Mutating a nanobody against holo-[acyl-carrier-protein] synthase

The starting design is a nanobody that sits against a group of helices and loops on holo-[acyl-carrier-protein] synthase from Pelagibacter ubique. All structures and binding outcomes here are computer predictions, not laboratory measurements.

Target sequence: MKILGIGVDIVENIRIHKSLKNVNFIKRVFSSSEILLAKKITNKKSFYSKRFAAKEAFSKAIGTGFRENLNFKDITVINDKLGKPSFVVTDKIKKIVKKRFKISSFNFFLSISDEKKYSVAYVILQKK

Starting nanobody: DVQLVESGGGLVQPGGSLRLSCAASGFTFSDYYMGWFRQAPGKEREFIGTINDGGTYTWYAVSEKGRFTISRDNSKNTLYLQMNSLRPEDTAVYYCARRFVSLGSSSVDYWGQGTLVTVSS

Backbone model:
Amino acid sequence: MKILGIGVDIVENIRIHKSLKNVNFIKRVFSSSEILLAKKITNKKSFYSKRFAAKEAFSKAIGTGFRENLNFKDITVINDKLGKPSFVVTDKIKKIVKKRFKISSFNFFLSISDEKKYSVAYVILQKK
Amino acid sequence: DVQLVESGGGLVQPGGSLRLSCAASGFTFSDYYMGWFRQAPGKEREFIGTINDGGTYTWYAVSEKGRFTISRDNSKNTLYLQMNSLRPEDTAVYYCARRFVSLGSSSVDYWGQGTLVTVSS
Repeated sequence: MKILGIGVDIVENIRIHKSLKNVNFIKRVFSSSEILLAKKITNKKSFYSKRFAAKEAFSKAIGTGFRENLNFKDITVINDKLGKPSFVVTDKIKKIVKKRFKISSFNFFLSISDEKKYSVAYVILQKK
Repeated sequence: DVQLVESGGGLVQPGGSLRLSCAASGFTFSDYYMGWFRQAPGKEREFIGTINDGGTYTWYAVSEKGRFTISRDNSKNTLYLQMNSLRPEDTAVYYCARRFVSLGSSSVDYWGQGTLVTVSS
């Protein structure tokens, strides 16, 4: 087992709440499945702020070498039945990670927390 | 109207240094990520780096190999690119860009007009 990257991001919620008024921000940053799910969520501002933090933490965990055609809307955060967050590991993400770190298999780990003013996300990328 | 105006380009000798500025107006500068790109003659526009809204984190293209530093002054609505150890291959038009997030070319929604940097002896 080897840790290949770690990322943490802290986001001021009011900044994200302001940005949510811009439909282009939403469309360019969040996946269509996340946007669809948000329609069913009472606290949409918290929902989006936490996902923004998660994607920035993801970006930090994979490092500065990933400038190719990976957009934030290509990264999807999902929750299991117990509410645990994780990333959908698409073929695109697999190809980028395997090429960047020259590995055959890996895991992402994601933890998210928030308070009134801030959302924080922590990402670990581990070689299996 | 959103405006991004680059300045500080010019002719510089190989091994030299140059500092580019990008003056921003028409929006709340501190709400946005910003980026630098360049386009050499006959080539596609190339990513240099991105800085987050607060200026606390930067992402750089691997190809620059630590020669370039991005910074911002939110009180002056200005983005900077410090370029050191310049090479003839750095000759290009340099563009300031406004961004929503750290990754992906689709997050750029406004471009500056560009400033020419020529590295020649």

Residues are numbered sequentially along each chain, not by an antibody scheme. The nanobody's CDR3 loop lays F100, V101 and L103 against a largely hydrophobic target surface that includes F25, V29, F52 and F72. Binder Y33 and S102 hydrogen-bond to target E56, while D31 in CDR1 and D53 in CDR2 meet target R15. Each variant is built on and compared with the template, meaning the best design so far.

1. V101G removes a CDR3 side chain that rests on target V29, F52 and F72. Predicted affinity is about the same, and the template stays. The glycine only grazes the target, while binder D31 and F100 gain contacts with target R15, which may offset the loss.

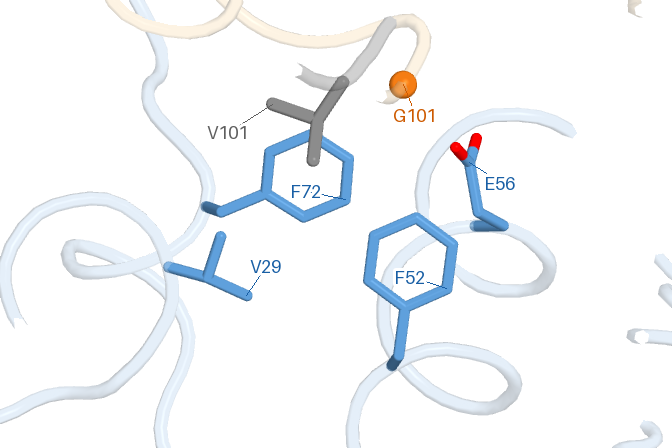
V101G near target V29, F52, E56 and F72, with the old side chain gray, the new residue orange and target residues blue. Each close-up shows one of several predicted models, with close polar atoms joined by dashes; the discussion ignores those that don't recur across predictions.

2. Y57S/V101G/S105R/V108T alters CDR2 and CDR3. In the template, Y57 leans on target K60, V101 meets the hydrophobic surface, S105 brushes target N71, and the V108 backbone bonds to target R28. Predicted affinity is probably lower, so the mutations are dropped. The nanobody shifts: R105 reaches target R67 and T108 keeps the backbone bond, but G101 makes little contact and S57 finds no lasting partner. Trimming both side chains may cost too much packing, though no single mutation can be blamed.

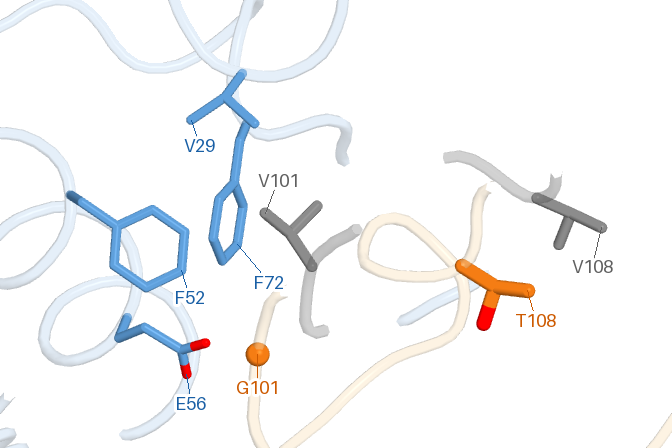
V101G and V108T, with target V29, F52, E56 and F72.

3. D53G deletes the CDR2 side chain that lies against target R15 and forms a salt bridge with it. Predicted affinity is far lower, and D53 stays. The variant cannot be placed reliably on the target. Glycine offers R15 no side chain and may also loosen the loop.

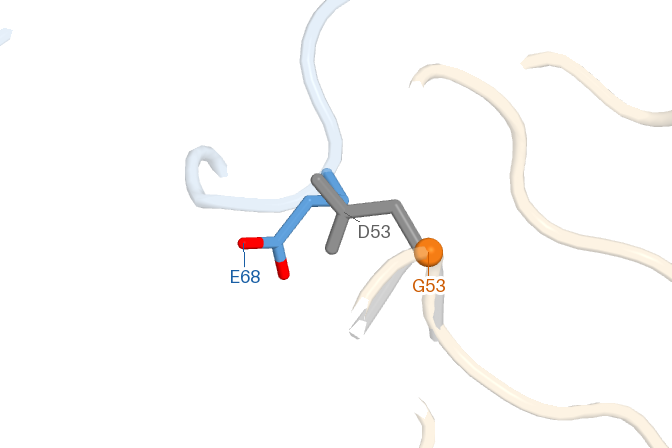
D53G and target E68, with the template overlaid on the variant's pose.

4. Y33Q/W59H/F100L/D109W spans all three CDRs. Binder Y33 contacts target F52 and E56, W59 contacts target S59 and K60, F100 covers target N24, F25 and R28, and D109 just reaches that same arginine. The result is a much lower predicted affinity, leaving the template unchanged. No dependable pose emerges. Losing several large aromatic side chains is a plausible cause, but their effects cannot be separated here.

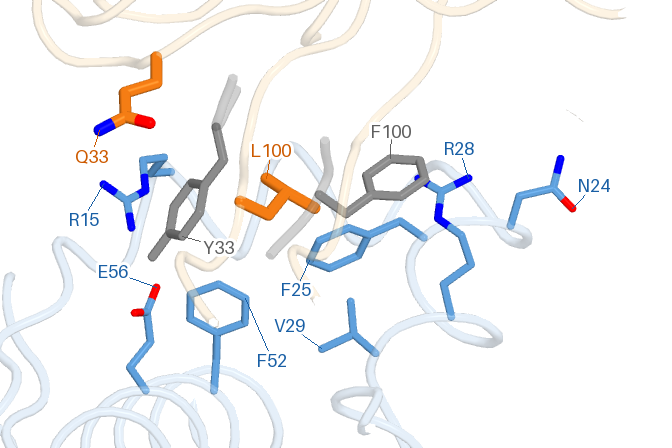
F100L and Y33Q, with target residues including F25, R28, F52 and E56.

5. D53W/Y57Q/V101G/V108I replaces the binder's salt-bridge partner for target R15, the tyrosine on target K60, the valine on the hydrophobic surface, and the valine whose backbone bonds to target R28. Predicted affinity is far higher, and this variant becomes the template. W53 spreads across target V11, R15, I16 and F52, Q57 hydrogen-bonds to target K60, and I108 retains the backbone bond. G101 makes only glancing contact. The broad tryptophan ring probably buries nonpolar surface that aspartate cannot reach, although this variant alone cannot assign the credit.

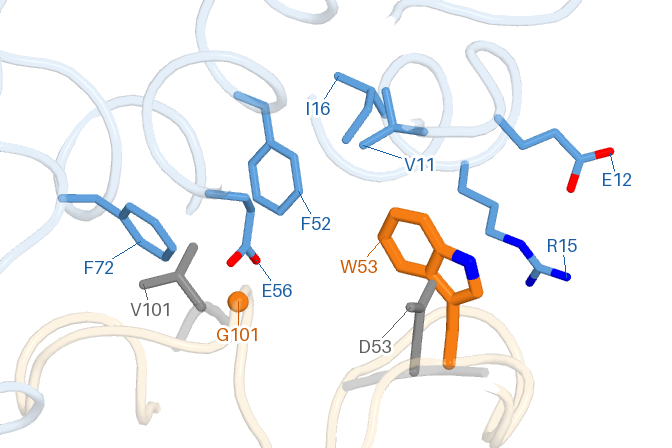
V101G and D53W, with target residues including V11, R15, I16 and F52.

6. S106Q lengthens a CDR3 residue that hydrogen-bonds to target N71 and, through its backbone, to target R28. Predicted affinity edges higher, and Q106 joins the template. The glutamine stays against N71, gives up the R28 bond and forms one to target K73. Its longer reach likely helps, with lost contacts perhaps limiting the gain.

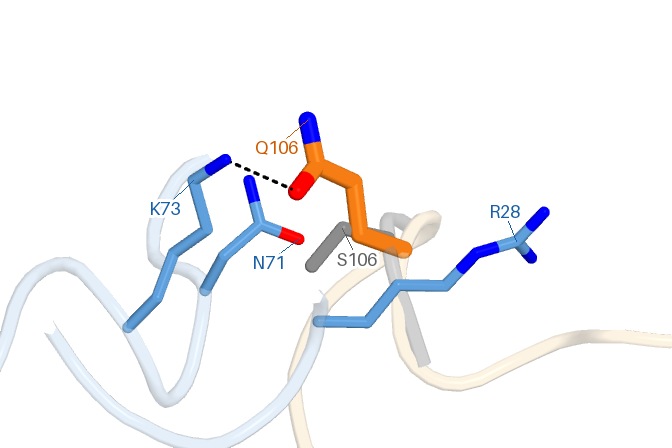
S106Q beside target R28, N71 and K73.

7. S102D puts a negative charge in CDR3, where serine hydrogen-bonds to target E56 through both side chain and backbone. This sends predicted affinity far lower, so the serine is kept. There is no trustworthy pose to inspect, but the chemistry suggests a reason: aspartate replaces a hydrogen-bond donor with a carboxylate that would repel E56.

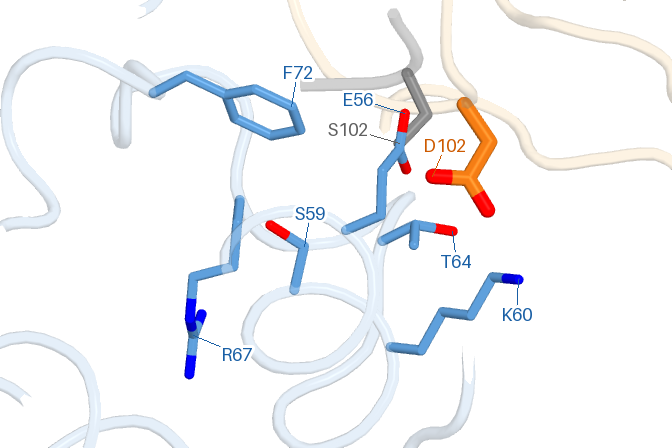
S102D, with target residues including E56, S59, K60 and R67.

8. D31Q neutralizes a CDR1 residue that, in the current template, forms salt bridges with target R15 and K18. Predicted affinity is higher, and the mutation is carried forward. Q31 lies along both residues and hydrogen-bonds to target S19 and the R15 backbone. Exposed salt bridges often contribute little because water competes for the charges, so a close-fitting amide may suit this helix better.

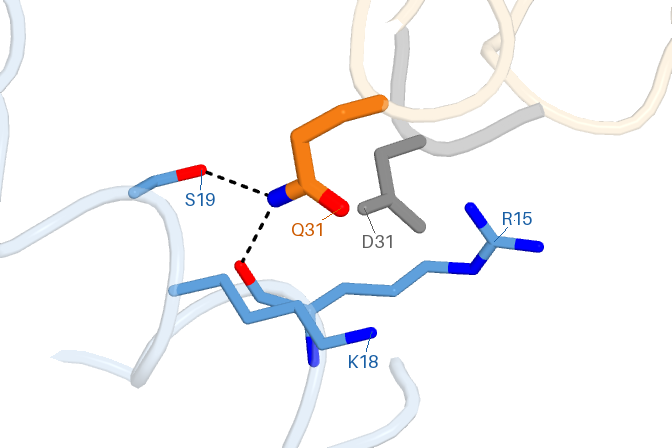
D31Q beside target R15, K18 and S19.

9. F100I swaps a ring for a branched side chain where CDR3 touches target N22, N24, F25, R28 and V29. The variant has far lower predicted affinity and is set aside. Isoleucine still meets target F25, R28 and V29 but misses N22 and N24, and binder Y33 loses its packing against target F52. Hydrophobicity alone seems insufficient here without the ring's breadth.

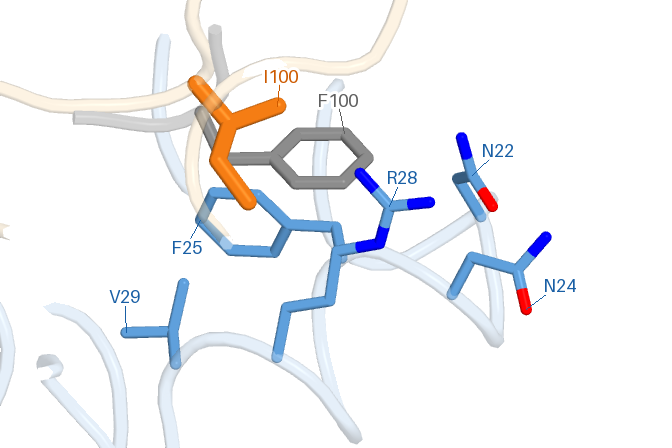
F100I among target N22, N24, F25, R28 and V29.

10. Q31Y/W53E/S105Y/S107R changes the glutamine on target R15, K18 and S19, and the tryptophan on target V11, R15 and F52. In CDR3, the S105 backbone bonds to target E68 and N71, and S107 skims the latter. Predicted affinity comes out much lower, and the template holds. The pose is too uncertain to give contacts. A charge against the nonpolar patch under W53 could be costly, though the other mutations may contribute.

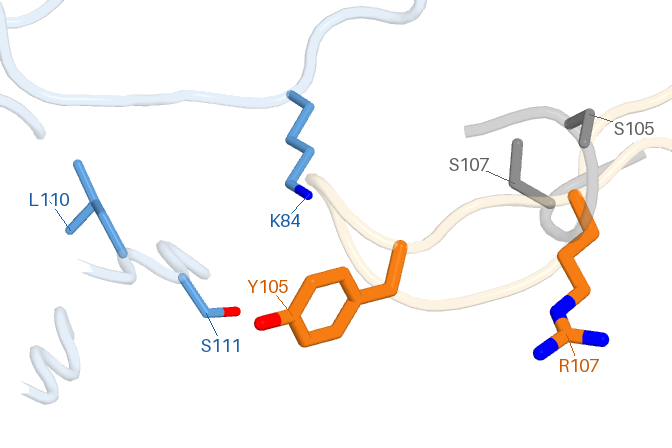
S105Y and S107R with target K84, L110 and S111, the template overlaid on the variant's pose.

11. W53D restores the original aspartate in place of the ring covering target V11, R15 and F52. Predicted affinity is far lower, so W53 remains. The nanobody moves, D53 fails to recover its old salt bridge or any steady contact, and binder S30 and Q31 lose hydrogen bonds to target R15. This single mutation isolates the tryptophan's importance in the template and suggests that it also steadies CDR1.

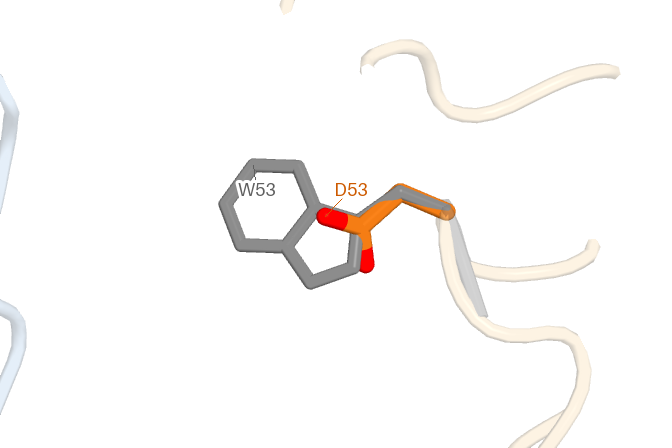
W53D, with the template overlaid on the variant's pose and no target residues drawn.

12. L103M puts a more flexible side chain where CDR3 nestles among target S59, F66, R67, L70 and F72. Predicted affinity is essentially unchanged, and the template keeps leucine. Methionine retains target S59, L70 and F72, trading the others for K55, G65 and I75. The pocket appears to accept either hydrophobic shape.

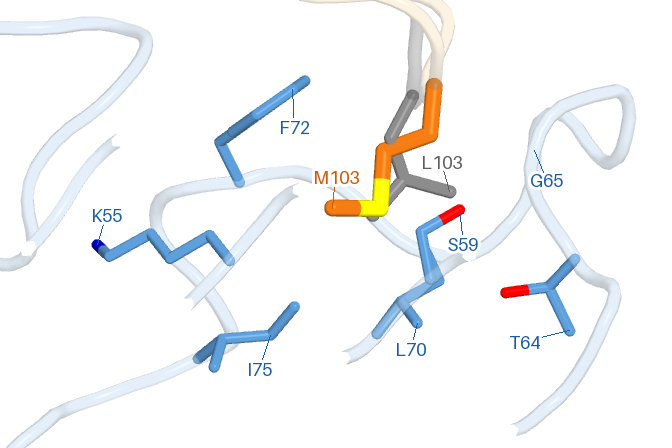
L103M, with target residues including K55, S59, L70, F72 and I75.

13. Q31D/W53D/Q57Y/Q106S returns four positions to their starting residues. In the template, Q31 and W53 both rest on target R15, while Q57 and Q106 hydrogen-bond to target K60 and K73, respectively. Together the mutations give far lower predicted affinity, and none is kept. In a shifted pose, D31 forms a salt bridge with target K18 and D53 with target R15, Y57 leans on target K60, and S106 bonds to target R28 and N71. Charge pairing apparently cannot replace the lost packing and hydrogen bonds, consistent with variants 8 and 11.

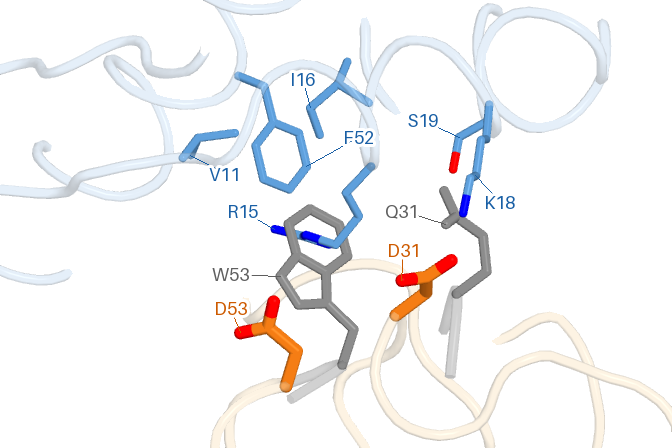
Q31D and W53D, with target V11, R15, I16, K18, S19 and F52.

14. Q31L/Y33L/Q57R/Q106L replaces binder side chains that hydrogen-bond to target S19, E56, K60 and K73, respectively. Predicted affinity falls far below that of the template, which stands. No credible pose is found. Leucine side chains cannot make those bonds, and arginine could repel target K60, but the individual costs are unknown.

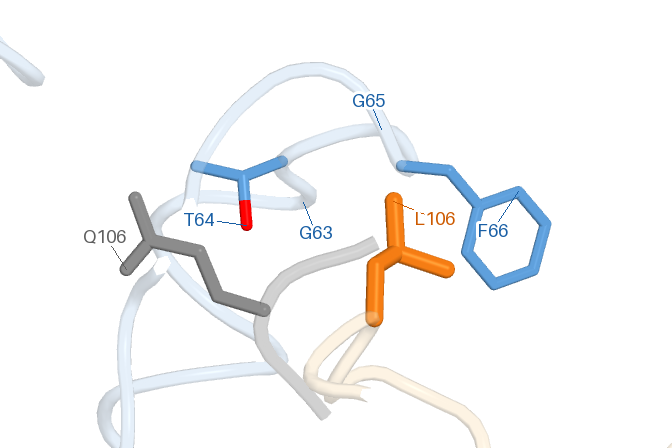
Q106L with target G63, T64, G65 and F66, the template overlaid on the variant's pose.

The best design is variant 8, which carries D31Q/D53W/Y57Q/V101G/S106Q/V108I. Its interface is modelled with confidence, and its predicted affinity is far higher than the starting nanobody's.

Final nanobody: DVQLVESGGGLVQPGGSLRLSCAASGFTFSQYYMGWFRQAPGKEREFIGTINWGGTQTWYAVSEKGRFTISRDNSKNTLYLQMNSLRPEDTAVYYCARRFGSLGSQSIDYWGQGTLVTVSS

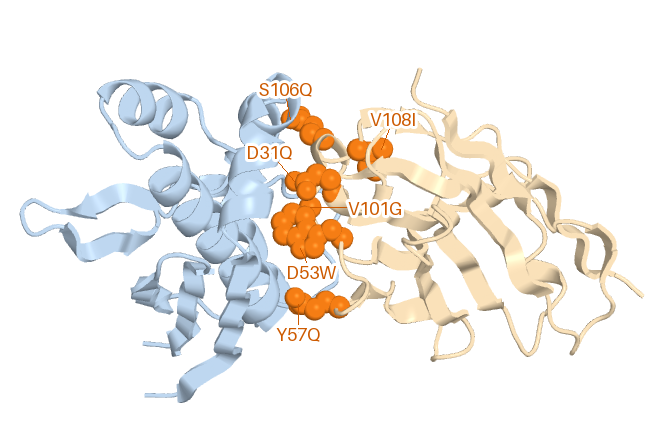
The final complex, with the target pale blue, the binder pale orange and side chains that differ from the start as orange spheres.

Against this target, the predictions favor large aromatic side chains at two binder positions: W53 over target V11, R15 and F52, and F100 across target N22, N24, F25, R28 and V29. Binder position 103 takes leucine or methionine in the pocket by target L70 and F72, while position 101 can do without a side chain.

Around these anchors, they favor neutral hydrogen-bonding groups: serine at binder position 102 facing target E56, glutamine at 31 reaching target S19 and, more modestly, glutamine at 106 reaching target K73. Binder Y33 and Q57 fit this pattern too, though neither is tested alone. The changes they discourage are shrinking either aromatic anchor, placing an acid beside target E56, and giving up close packing for salt bridges to target R15 and K18.